# Mutating a minibinder against an Htaa domain-containing protein

Target, a sequence from an Htaa domain-containing protein of Micrococcaceae: MNDNTLFARIDRIAGLAWGVHTPFWEYIQRIPDGLVAVHNGAKILESGATFFPLDAASATAHELRFVGDLEFRGHNGMMAVTVQQPWLQCHGERWQLTIVDPFEPGSRMPIVDIELHDEATGTARLTESGTDLFMGNYNEGTLFDPVRIVWAEKDQDS

Starting design, a 71-residue minibinder: MTSRELIEETGREMAADAGDLDPDEYIEAAFRIASEPPFQALLAEIEALPGDERKFEEQTFRTLLKRRYNQ

Co-folded model of the target and the binder:
Amino acid sequence: MNDNTLFARIDRIAGLAWGVHTPFWEYIQRIPDGLVAVHNGAKILESGATFFPLDAASATAHELRFVGDLEFRGHNGMMAVTVQQPWLQCHGERWQLTIVDPFEPGSRMPIVDIELHDEATGTARLTESGTDLFMGNYNEGTLFDPVRIVWAEKDQDS
Amino acid sequence: MTSRELIEETGREMAADAGDLDPDEYIEAAFRIASEPPFQALLAEIEALPGDERKFEEQTFRTLLKRRYNQ
Repeated sequence: MNDNTLFARIDRIAGLAWGVHTPFWEYIQRIPDGLVAVHNGAKILESGATFFPLDAASATAHELRFVGDLEFRGHNGMMAVTVQQPWLQCHGERWQLTIVDPFEPGSRMPIVDIELHDEATGTARLTESGTDLFMGNYNEGTLFDPVRIVWAEKDQDS
Repeated sequence: MTSRELIEETGREMAADAGDLDPDEYIEAAFRIASEPPFQALLAEIEALPGDERKFEEQTFRTLLKRRYNQ
């Protein structure tokens, strides 16, 4: 039996699209050696958001695991901000996007709290630990770019 | 703020982060690290900005220097 919850249709989800934080992209563009790279299946869409494919084999009702990495670099290698393997996780009724913790490998870092509005879009706000990822330049609770669940194309949803 | 003020205040923050009431060695370390070419390039970028538009880049400098100090 399929219900119409977002995660009951996991086979219909292609991935996550997320622009992270548009002001941060603008900052990277100002850095003389600023660079953005994607790896492991992530790709930058025409919209400017990064697409992270779903790992459908690992998905559960409370956790969507996406693959791929988005790396921002600059300042002669001194700065690297990496969004690696984002997972959309539900704990109780609260959703978060987590990544591989760059400061403690083997652990997950929650980077944004998510408020899901429907089966496709969520509002993202920076967590306390996410402030460390962005070098303390943004405060906890800062509105980041919305997350978007990308559904498989050409499906006749109803 | 000036580059010298930024470096000194970063050193004072490093001392405070360590719980050390004597900032002098941290300030000296901050100046030593700031003399490295990548940090000099970042300071030059900051100095090229209007003074009222430097806050973001100054915070980046402080964080990167602290990370360099802590390895």

Binder helix 3 lay against target loop residues P32, H75 and M78. Helix 4 reached from the target's Y27 and R30, past M79, to F103 and the stretch from D132 to Y138. All structures and binding effects described here were computed, and none was measured. Each variant was made from the best design so far, the incumbent, and compared with it.

1. A41Y/L64M changed an alanine that grazed target N76 and a leucine resting against target H75, M78 and M79. Predicted binding held about steady, and the starting design stayed. Y41 still only brushed N76, while M64 kept just M78. Contacts gained by binder F56 and E57 may have offset the losses.

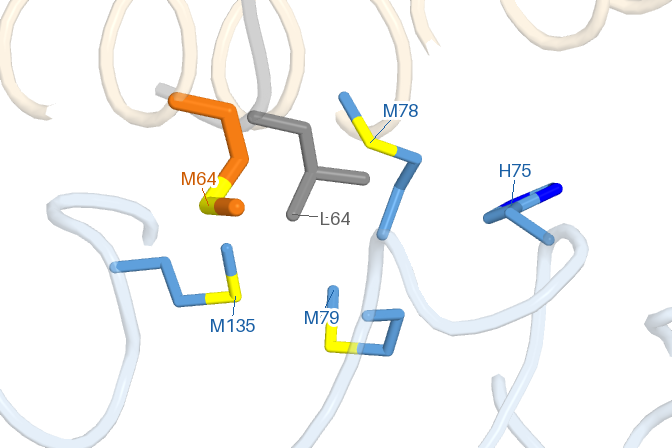
L64M beside target H75, M78, M79 and M135, with the old side chain gray, the new one orange and target residues blue. The close-ups each come from a single predicted structure, whose polar contacts are dashed; the description keeps to bonds found in a majority of the models.

2. F56Y/Q59T altered a ring lying against target Y27, N137 and Y138, and a glutamine touching N137. The incumbent was predicted to remain the better binder. Y56 lost Y138, while T59 added target G136. The extra hydroxyl may have suited this aromatic patch poorly, though either mutation could have been responsible.

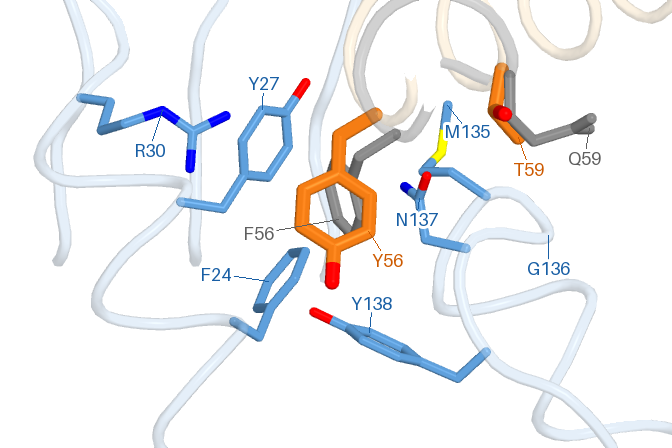
F56Y/Q59T near target Y27, G136, N137 and Y138.

3. R67G removed a side chain that leaned on target F103 and hydrogen-bonded to the backbone of target D132. Once it was in the sequence, computed affinity was far lower. The complex could not be modelled reliably. Glycine probably gave up both contacts and also loosened helix 4.

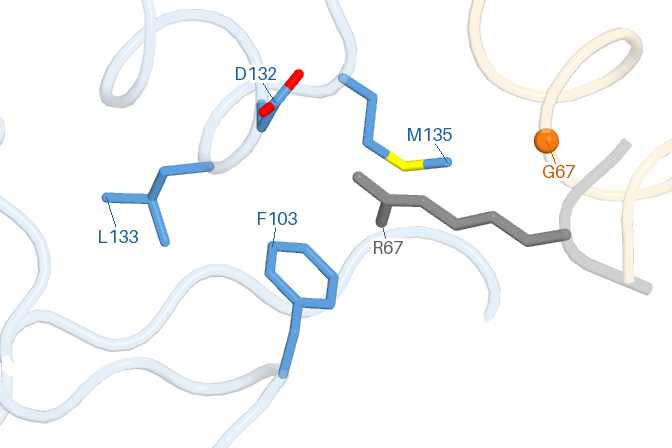
R67G with target F103, D132, L133 and M135.

4. Q59L/L64F replaced the glutamine beside target N137 and the leuce-sized side chain against target H75, M78 and M79. This variant was predicted to associate far less readily than the incumbent. No dependable binding geometry emerged, so crowding by the ring and loss of the polar amide were only possible explanations.

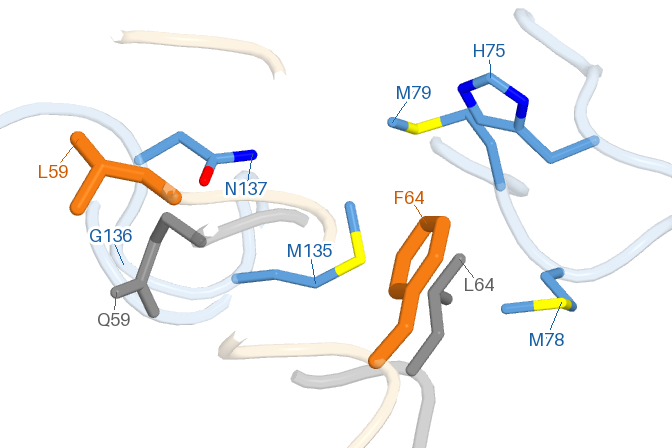
Q59L/L64F among target H75, M78, M79 and N137.

5. L42M/N70L changed a leucine touching target H75 and M78, and an asparagine with no lasting target contact. Predicted binding was higher, and the variant became the incumbent. M42 kept the same partners and L70 gained none. Binder E57 traded its salt bridge with target R30 for hydrogen bonds to target Y27 and H75. That may have helped, but neither mutation could be credited alone.

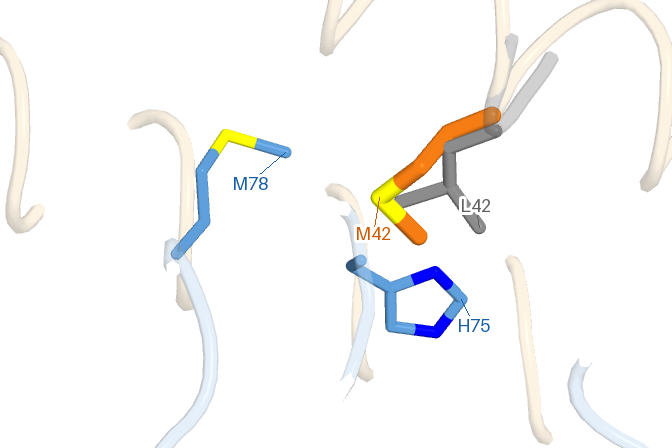
L42M next to target H75 and M78.

6. A41K/M42F enlarged the alanine near target N76 and the methionine against target H75 and M78. The incumbent was expected to bind better. K41 now met N76 and F42 kept both partners, but binder E57 and L64 lost contact with H75. The rigid ring may have disturbed the fit around that histidine.

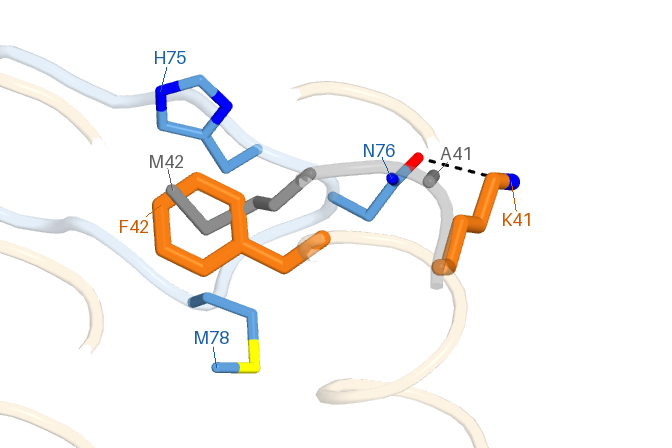
A41K/M42F with target H75, N76 and M78.

7. F56W/R67L exchanged the ring against target Y27, N137 and Y138, and the arginine that engaged target F103 and D132. With both in place, modelled affinity fell sharply. The binder could not be placed with confidence. Leucine cannot supply arginine's side-chain hydrogen bond, a loss shared with R67G, and tryptophan may also have been too bulky.

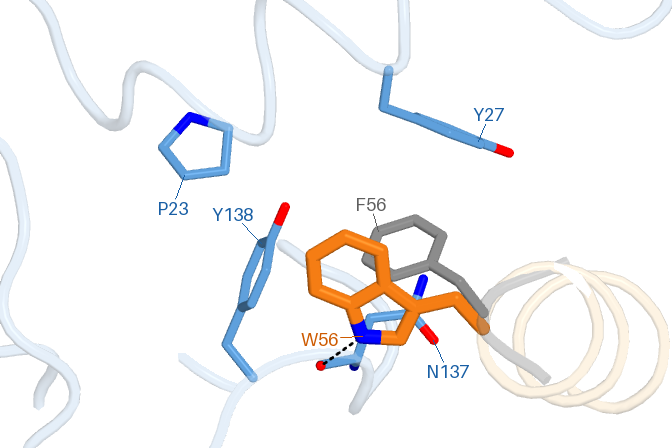
F56W near target P23, Y27, N137 and Y138.

8. F39V/T60Y shrank a side chain resting on target M78 and enlarged one hydrogen-bonded to target N137. The variant was predicted to associate much less readily. V39 hardly reached M78, and binder P38 lost it. Y60 left N137 for target M79, M135 and the A80 backbone. These new contacts apparently could not repay the lost ones.

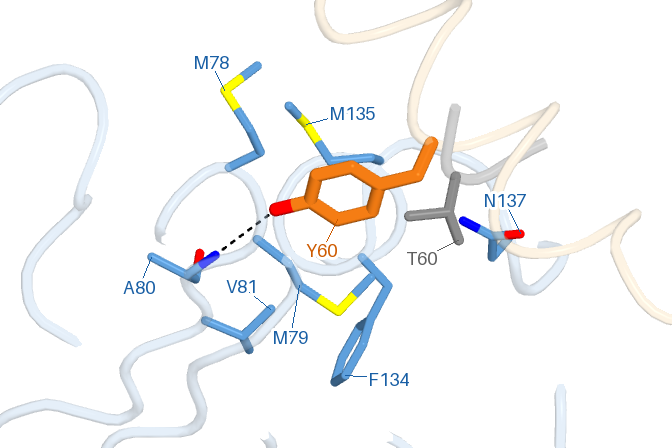
T60Y among target M79, A80, M135 and N137.

9. E45R/P50S reversed the charge of a residue touching target P32 and replaced a loop proline with no stable target contact. Computed binding rose, and both mutations joined L42M/N70L in the incumbent. R45 kept P32 and hydrogen-bonded to the backbone of target R30, while S50 stayed uninvolved. Arginine's long reach toward a backbone carbonyl was a plausible cause, although an effect of P50S on the loop could not be excluded.

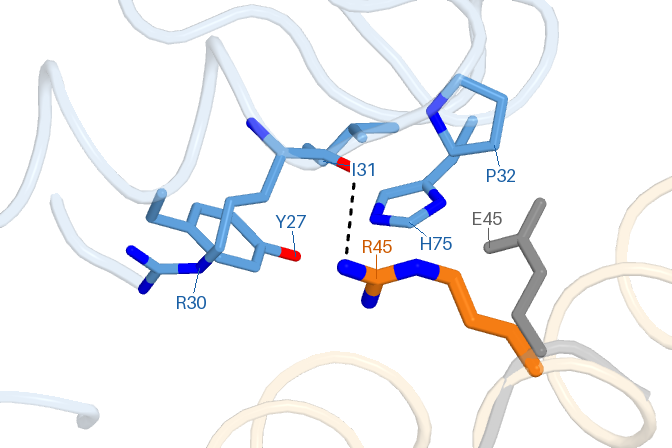
E45R beside target R30, I31 and P32.

10. M42L restored leucine where methionine touched target H75 and M78. The incumbent was outperformed in predicted binding, so the reversion was carried forward. L42 had the same partners, and binder L64 lost H75, so the contacts did not explain the gain. The less flexible leucine may have cost less to hold in place. This also hinted that variant 5 owed its gain to N70L, though the background differed.

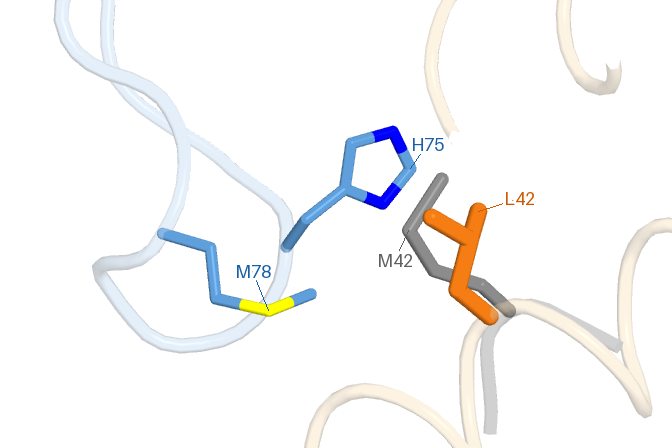
M42L against target H75 and M78.

11. P38V/F56I replaced a proline then touching target N76 and M78, and the ring against target Y27, N137 and Y138. Once they were in, predicted affinity was far lower. V38 kept its partners, but I56 reached only Y27, and binder Q59 lost a hydrogen bond to the backbone of target M135. Isoleucine was probably too short to span the patch.

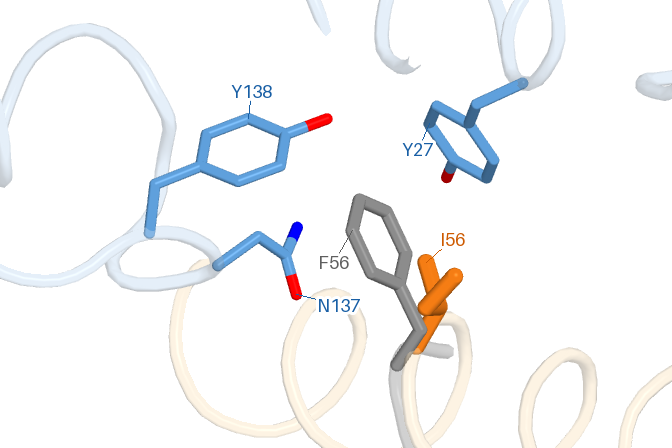
F56I with target Y27, N137 and Y138.

12. F56L/E57L changed that same ring and a glutamate hydrogen-bonded to target Y27 and H75. The variant was modelled as associating far less readily. L56 lost target Y138, and L57 merely touched H75. Losing the ring's reach together with both hydrogen bonds likely outweighed a new salt bridge from binder R45 to target D33.

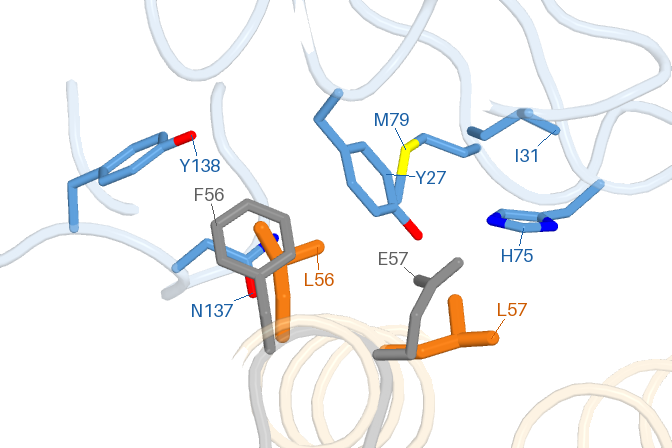
F56L/E57L near target Y27, H75, N137 and Y138.

13. L49A/Y69F altered a loop residue and a helix 4 residue, neither in regular contact with the target. Predicted binding was much lower. The new residues made no lasting contact either, but binder E53 lost a salt bridge with target R30. The effect was presumably indirect, perhaps through weaker support for the binding helices.

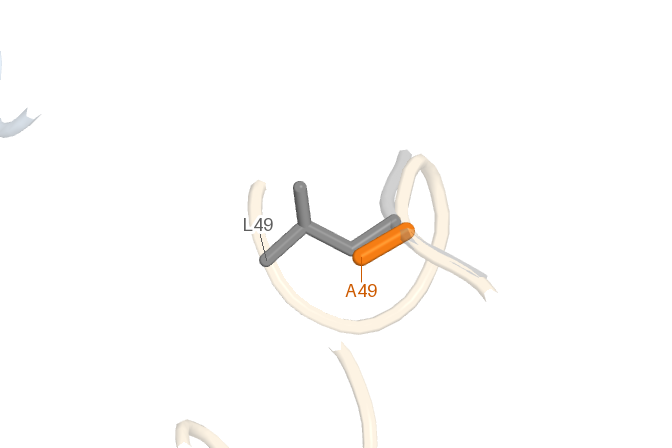
L49A, with no target residue close enough to be drawn.

14. R45E/E57L removed the arginine engaging target R30 and P32, and the glutamate bonded to target Y27 and H75. The incumbent remained the better predicted binder. Both new residues contacted only H75, with E45 forming a hydrogen bond. As in variant 12, losing E57's polar contacts may have hurt, but E57L was not isolated.

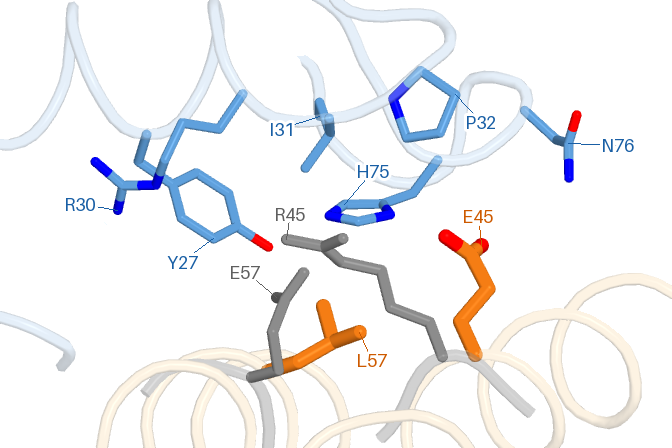
R45E/E57L among target Y27, R30, P32 and H75.

15. D17E/L42M changed a helix 1 aspartate outside the interface and the leucine against target H75 and M78. With these mutations, computed affinity was lower. E17 found no partner, and M42 lost M78. This agreed with the preference for leucine seen in variant 10.

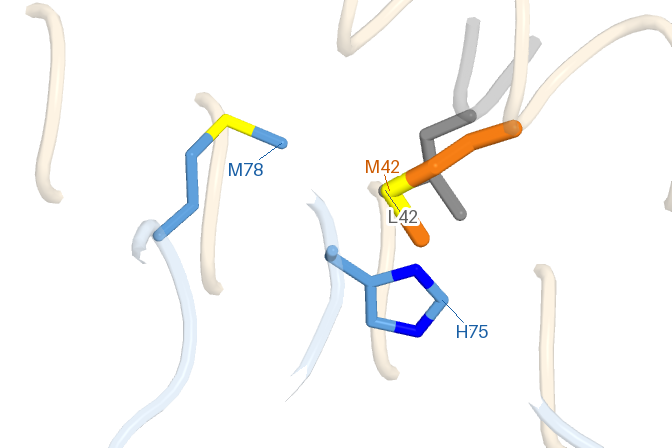
L42M alongside target H75 and M78.

16. P38I/A41G replaced the proline against target N76 and M78, and the alanine skimming N76. The variant was expected to associate far less readily than the incumbent. I38 kept both partners, while G41 lost its faint contact. So small a contact change hardly explained the drop, which may have reflected a less stable helix 3.

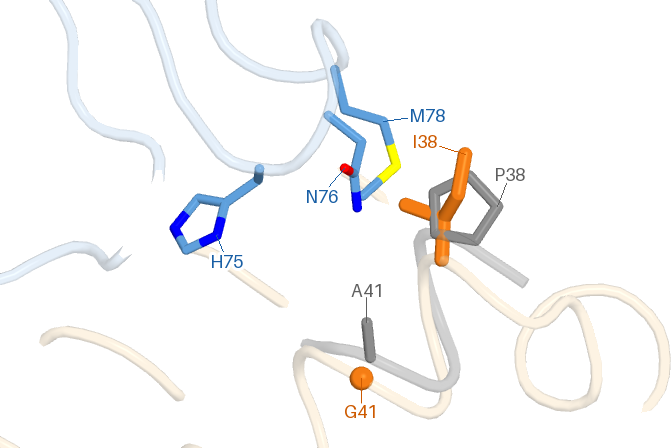
P38I/A41G near target H75, N76 and M78.

The best design overall was variant 10, which carried E45R/P50S/N70L and was predicted to bind far better than the start: MTSRELIEETGREMAADAGDLDPDEYIEAAFRIASEPPFQALLARIEALSGDERKFEEQTFRTLLKRRYLQ

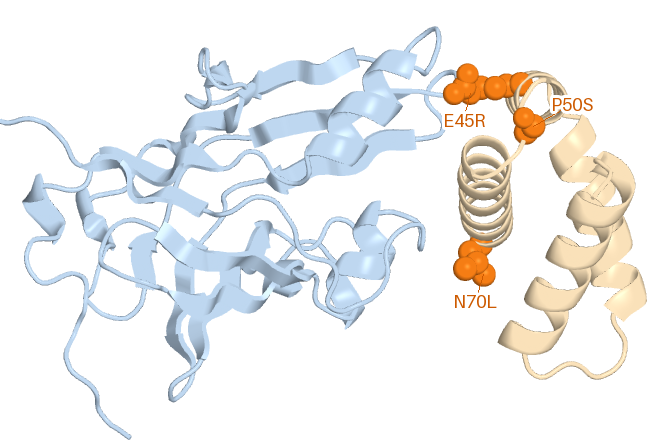
The final complex, with the target pale blue, the binder pale orange and side chains that differ from the start as orange spheres.

The predictions favored a binder that covered target H75, M78 and M79 with a nonpolar cluster of P38, F39, L42 and L64. Leucine was preferred to methionine at 42. Binder position 56 appeared to need phenylalanine to span target Y27, N137 and Y138. Every variant that replaced it fared worse, although each carried a second mutation.

Around these residues, the predictions favored polar side chains, several of them bonded to the target's backbone: binder R45 to R30, Q59 and T63 to M135, and R67 to D132. Binder E57 hydrogen-bonded to target Y27 and H75, binder T60 did so to target N137, and binder E53 paired with the charge of target R30.

The clearest change to avoid was stripping the side chain from binder R67. Paired mutations also argued against aromatic rings at 42, 60 and 64, a smaller residue at 39, leucine at 57, and replacing P38 or putting glycine at 41. Even L49 and Y69, outside the interface, were best kept, perhaps because they helped position the helices that met the target.